The starting design is a 65-residue minibinder that lays its first strand alongside a strand of its target, electron transfer flavoprotein subunit alpha from Salmonella enterica I.

Target sequence: MASLVIAEHNGNTLLPSTLSTITAAKAINSDIDILMLGYGIESIAVKASHIQGISTVFVADSPLFEHLLAENVEKQISYFLNSGKNHYQSILFPASSFGKNCAPRLAAKLDVSQISDITRVIDQHTFERPIYAGNAIATVHSDDEYKVITVRPTSFAAAAAVAEDEGKAPLNLQRLFLVQIR

Starting sequence: GHLIIKLKKPIDKNISEEELNKIVDKISKELGIDFDEVKRKFEEELKKSKSDDKEITVTPTFEVN

The predicted pose of the binder on its target:
Amino acid sequence: MASLVIAEHNGNTLLPSTLSTITAAKAINSDIDILMLGYGIESIAVKASHIQGISTVFVADSPLFEHLLAENVEKQISYFLNSGKNHYQSILFPASSFGKNCAPRLAAKLDVSQISDITRVIDQHTFERPIYAGNAIATVHSDDEYKVITVRPTSFAAAAAVAEDEGKAPLNLQRLFLVQIR
Amino acid sequence: GHLIIKLKKPIDKNISEEELNKIVDKISKELGIDFDEVKRKFEEELKKSKSDDKEITVTPTFEVN
Repeated sequence: MASLVIAEHNGNTLLPSTLSTITAAKAINSDIDILMLGYGIESIAVKASHIQGISTVFVADSPLFEHLLAENVEKQISYFLNSGKNHYQSILFPASSFGKNCAPRLAAKLDVSQISDITRVIDQHTFERPIYAGNAIATVHSDDEYKVITVRPTSFAAAAAVAEDEGKAPLNLQRLFLVQIR
Repeated sequence: GHLIIKLKKPIDKNISEEELNKIVDKISKELGIDFDEVKRKFEEELKKSKSDDKEITVTPTFEVN
């Protein structure tokens, strides 16, 4: 079983919210892939491929993703999931404006309830999230085939820093076939 | 799936019906679950707490299926 982290970046660097999301994913299972969408993002993807505990970084680099419109992001993620090579039971976004825009569309497409704003991972099926303006905690158990999760970045420590020496070591970086927009 | 709801702060055992309904409404809408089911579970927690006259508050924890 694997988890997929949808990376958040600003066009130049991977944002800390993604590093926190990776930590949440590590609490679910050890096999973690990153999916990064954008335009002109190859250097960011290379750096992400060196984060400790990451198996593969998948990159969709196209003008189609320059502004990360939620419809285009959802279509590419759905296309990737249907490729059939890896099965991800958990797809995690940062609980940022990016994640809040994109995660609901994916959850709707997959016909599952989104598990929003998690502050703790109990196990691969069970998560805590704040409710009632933070005055109550909901512990959510889900047996859904796909879990679409947004992660509260302030509740998880940032994953280990990317190593500076990239040398000639193999990169776990794969470029995706792009979804065709009609 | 199922939910376990735990309040983080105690509430007065003698909370008014109006204030209880406000809490229940917010929780039920946020989680998309039936208002009457959440309210019934809250009332069960309040009833259990009445057996101890030394306590004036309760911190509800309950499960919703």

Binder residues His2, Ile4, Lys6 and Lys8 form backbone hydrogen bonds with target residues His141, Thr139, Ile137 and Asn135, respectively. The binder's first helix covers the target's Ile131 and Tyr132, and its Glu30 forms a salt bridge with target Arg129. All structures here are predicted, and every effect on binding is a computational judgment of the modelled interface, not a measurement.

The first design carries Ile4→Phe, which is computed to be unfavorable. This strand position keeps its backbone bond to target Thr139, and the new ring also rests against that residue. Elsewhere, some contacts form, while binder Leu7 leaves target Ala136 and binder Ile27 leaves target Tyr132. The bulkier side chain may disturb the overall fit more than it helps locally.

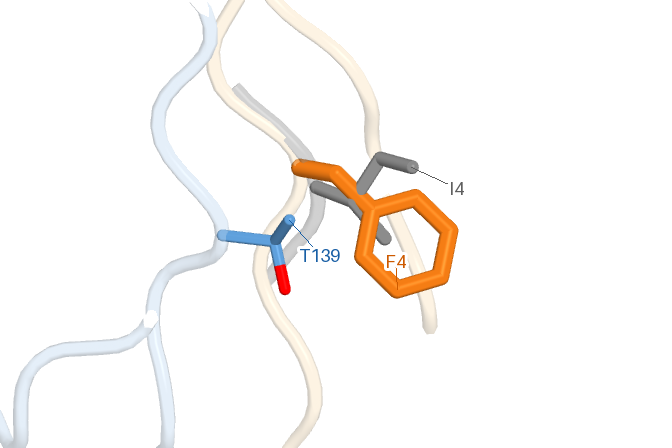
Ile4→Phe beside target Thr139, with the old side chain in gray, the new one in orange and the target in blue. In every panel, a dashed line is a polar contact in that particular model; the text follows the consensus of the predictions, so the two can differ.

With Lys6→Glu, again made on the starting design, the modelled interaction gets weaker. Both residues bond to target Ile137 through the backbone alone, so their direct contacts do not explain the loss. The charge reversal may be responsible, or the shift of neighboring binder Leu7 from target Ala136 to Tyr132.

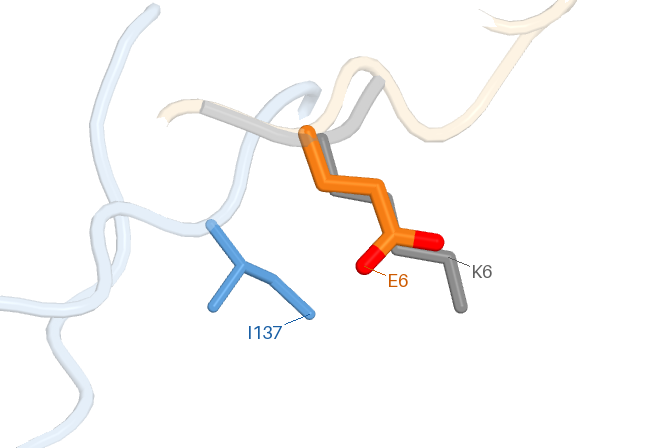
Lys6→Glu beside target Ile137.

Gly1→Tyr + Lys8→Ser is also computed to be unfavorable. At the start of the strand, tyrosine reaches target Ser113 and Val140, whereas glycine only grazed His141. In the loop after the strand, serine keeps the backbone bond to target Asn135 and bonds to Gly134, but lacks lysine's contact with Ala136 and Ile137. Either substitution could account for the result.

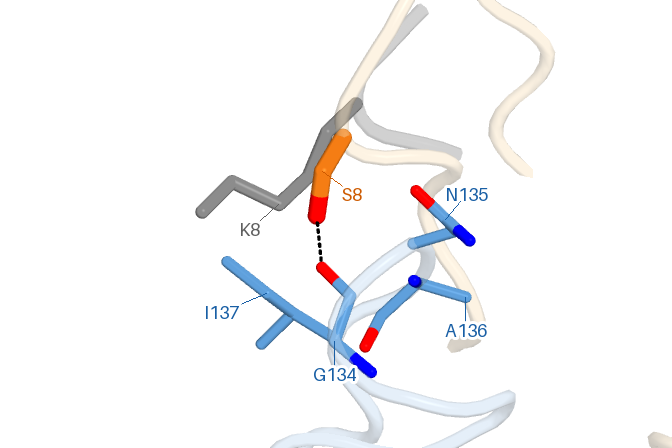
Lys8→Ser with target Gly134, Asn135, Ala136 and Ile137.

His2→Trp + Leu31→Glu makes the modelled interaction stronger. Histidine touched only target His141, whereas the broad tryptophan ring spreads across Thr126, Thr139 and His141 with the backbone bond intact. On the helix, Glu31 still lies against target Ile131 and adds a salt bridge to Arg129, although binder Ile27 loses touch with Ile131 and Tyr132. Both substitutions are chemically plausible contributors, and both are carried forward in the best design so far.

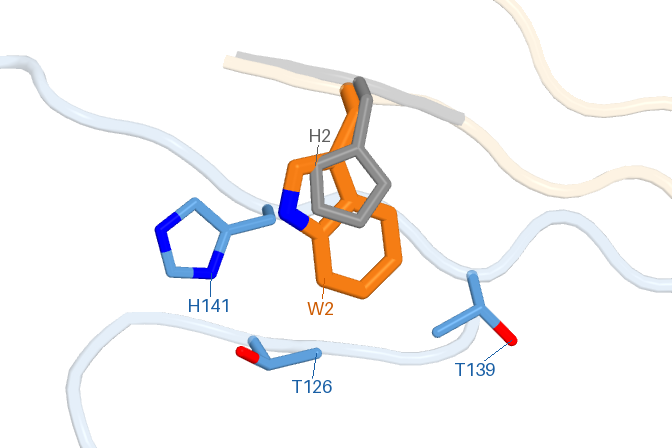
His2→Trp with target Thr126, Thr139 and His141.

On this new background, Leu3→Lys + Glu30→Arg is computed to be strongly unfavorable. Lys3 puts a charge against the nonpolar target Val140 and gives up leucine's contact with Ala138. Arg30 loses glutamate's hydrogen bond to the backbone of target Tyr132 and brings a positive charge close to target Arg129. Repulsion is a likely contributor, though the two effects cannot be separated.

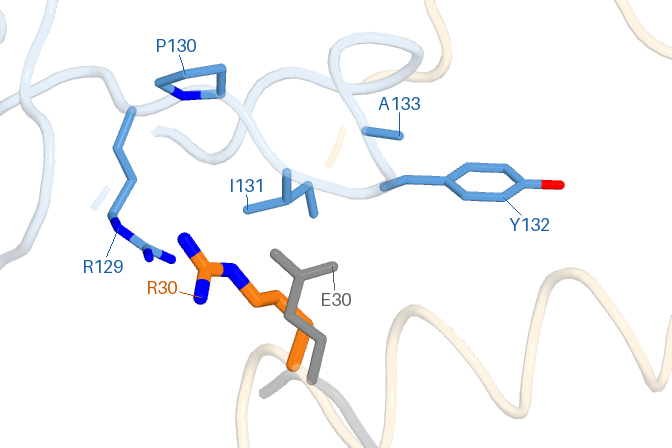
Glu30→Arg with target residues Arg129 to Ala133.

Leu3→Ile leaves the modelled interaction essentially unchanged. Isoleucine stays against target Val140 but no longer meets Ala138, which suggests that this strand position tolerates some variation in hydrophobic shape. Leucine is retained.

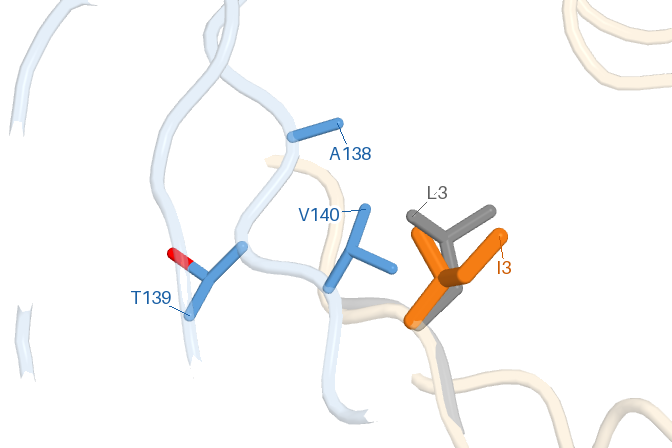
Leu3→Ile with target Ala138, Thr139 and Val140.

The reversion Glu31→Leu is computed to be about neutral. Leucine keeps the contact with target Ile131 but cannot form the salt bridge to Arg129, which binder Glu30 takes over. Either acid seems able to serve that arginine. Because this design differs from the start only by His2→Trp, it also identifies the tryptophan as the main source of the earlier gain. The best design so far keeps Glu31.

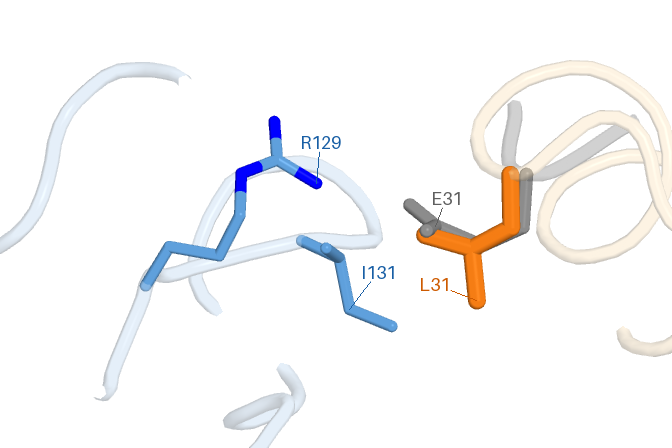
Glu31→Leu with target Arg129 and Ile131.

When the helix receives Ile23→Leu + Glu30→Asn, the modelled interaction weakens. Leu23 sits against target Tyr132 as isoleucine did. The shorter, neutral Asn30 only brushes Tyr132, losing both the hydrogen bond to its backbone and the contact with Ile131, and binder Leu7 also parts from Tyr132. These losses point toward position 30, although neither substitution is tested alone.

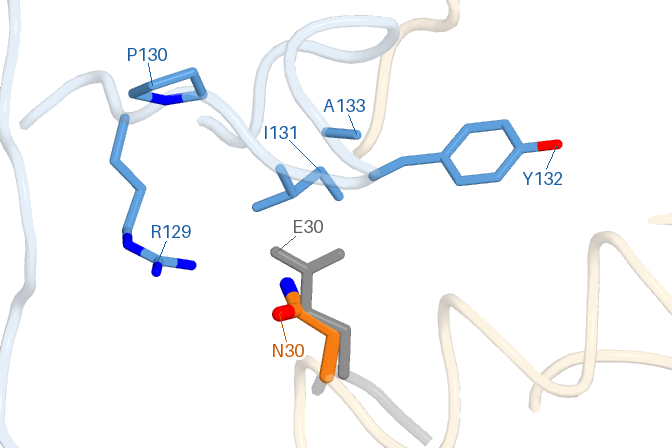
Glu30→Asn with target residues Arg129 to Ala133.

Glu30→Arg + Glu31→Asp makes the modelled interaction far weaker. Previously, the two glutamates both touched target Ile131 and between them engaged the Tyr132 backbone and Arg129. The new residues cannot be placed reliably, so their contacts are unknown. Reversing one charge and shortening the other side chain may leave target Arg129 without a well-positioned partner.

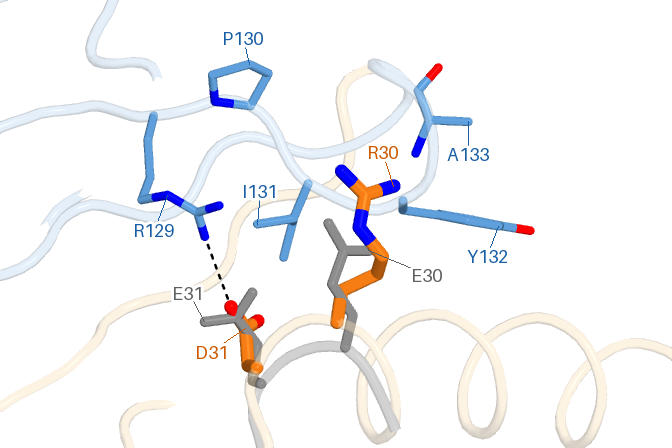
Glu30→Arg + Glu31→Asp with target residues Arg129 to Ala133.

Back on the strand, Lys6→Arg has no appreciable computed effect. Arginine preserves both the positive charge and the backbone bond to target Ile137, and it adds no contact. The best design so far stays as it is.

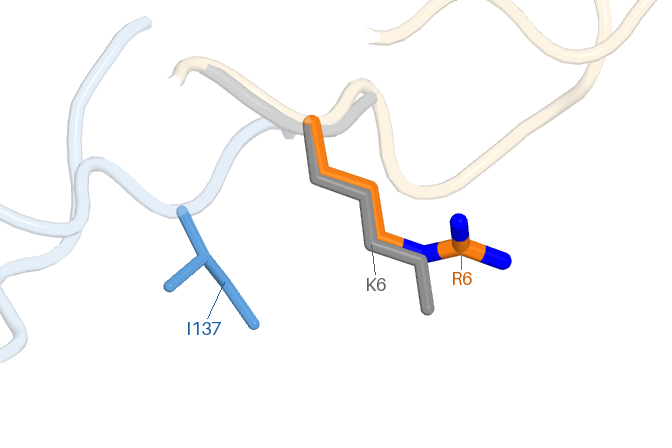
Lys6→Arg beside target Ile137.

Ile4→Glu + Lys6→Arg is computed to be favorable, and the pair is carried forward. Since Arg6 alone made little difference, the gain appears to depend on Glu4, by itself or together with the arginine. The contacts offer no explanation, as the two positions simply keep their backbone bonds to target Thr139 and Ile137. Side chains two apart on a strand share a face, so the opposite charges might steady the binder's strand.

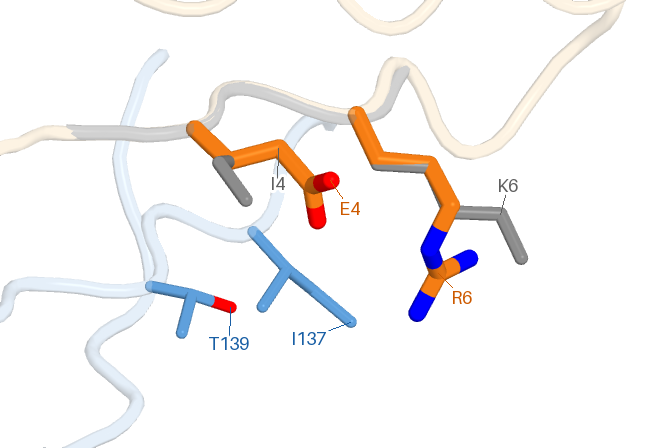
Ile4→Glu + Lys6→Arg with target Ile137 and Thr139.

With Trp2→Ile + Lys8→Leu, the modelled interaction gets weaker. Ile2 touches only target Ala138, losing tryptophan's coverage of Thr126, Thr139 and His141. The end of the strand also changes register, so that binder Gly1 now pairs with target His141 and binder Leu3 with target Thr139. In the loop, Leu8 keeps the backbone bond to target Asn135 and exchanges lysine's contacts with Gly134 for one with Ala136.

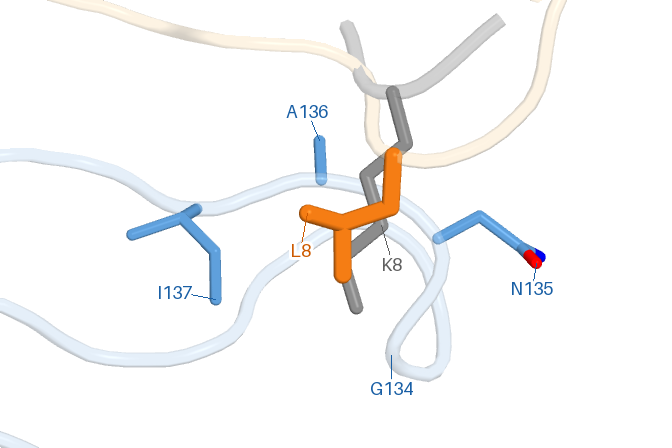
Lys8→Leu, one substitution of the pair, with target residues Gly134 to Ile137.

Lys8→Leu on its own is computed to be roughly neutral and is not kept. Leucine cannot make lysine's hydrogen bond to the backbone of target Gly134, but it still lies along Asn135 and Ile137, perhaps standing in for lysine's hydrocarbon stem. That hydrogen bond therefore seems dispensable, and the preceding loss is best attributed to replacing Trp2.

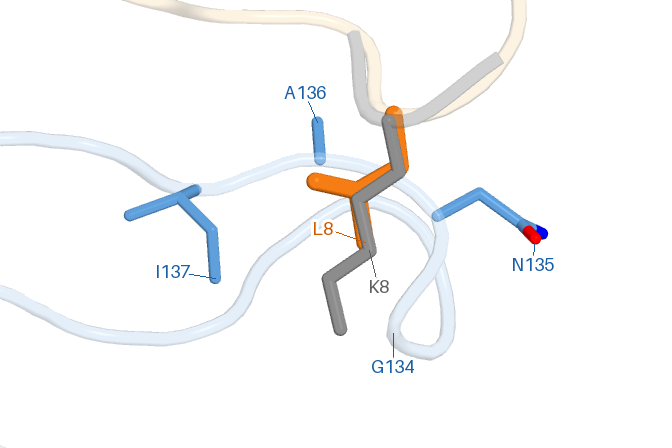
Lys8→Leu with target Gly134, Asn135, Ala136 and Ile137.

Pro60→Val strengthens the modelled interaction and joins the best design so far. The position lies in the binder's second strand, where neither residue makes lasting contact with the target, so any explanation is indirect. Proline lacks a backbone amide hydrogen and fits poorly in most strands, whereas valine favors them and may better support the binder's fold.

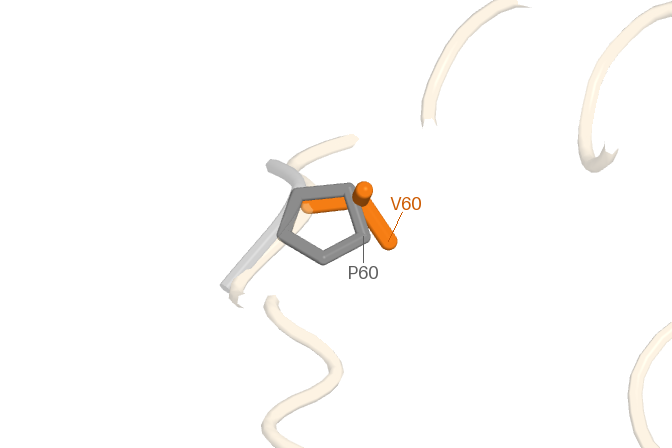
Pro60→Val, with no target residue near enough to be shown.

Leu3→Ile + Lys8→Leu leaves the modelled interaction much as it was. Here Ile3 touches target Val140 as well as Ala138. Leu8 loses the interactions with target Gly134, gains contact with Ala136 and remains against Asn135 and Ile137. The two substitutions appear as well tolerated together as they were separately, and neither is adopted.

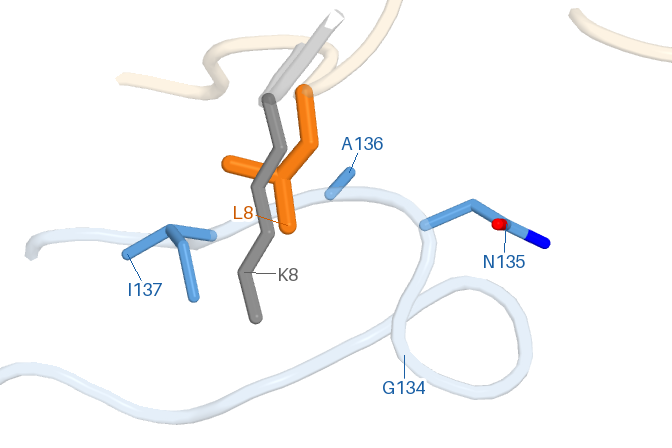
Lys8→Leu beside target residues Gly134 to Ile137.

The best design overall carries His2→Trp + Ile4→Glu + Lys6→Arg + Leu31→Glu + Pro60→Val. Its interface is predicted with confidence, and its modelled interaction is far stronger than that of the starting design.

Final sequence: GWLEIRLKKPIDKNISEEELNKIVDKISKEEGIDFDEVKRKFEEELKKSKSDDKEITVTVTFEVN

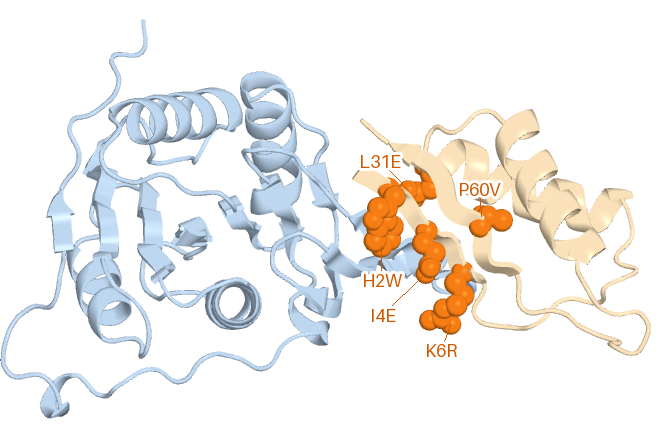
The final complex, with the target in pale blue, the binder in pale orange and the side chains that differ from the start as orange spheres.

For this target, the predictions favor a binder strand whose positions 2, 4, 6 and 8 pair through the backbone with target His141, Thr139, Ile137 and Asn135. The clearest side-chain preference is for tryptophan at binder position 2, where it covers target Thr126, Thr139 and His141. Position 3 accepts leucine or isoleucine, and position 8 accepts lysine or leucine, both long enough to reach target Ile137. Glutamate at 4 is favored alongside arginine at 6, and away from the interface valine is preferred to proline at 60.

On the helix, the predictions favor covering target Ile131 and Tyr132 while offering an acid to Arg129. Binder Ile23 and Lys26 lie against the tyrosine and Glu30 bonds to its backbone, while position 31 can be glutamate or leucine when Glu30 is present. Every design that replaces Glu30 fares worse, most of all with arginine, although each also carries a second substitution. The predictions likewise argue against isoleucine at 2, phenylalanine at 4, glutamate at 6, and the combination of tyrosine at 1 with serine at 8.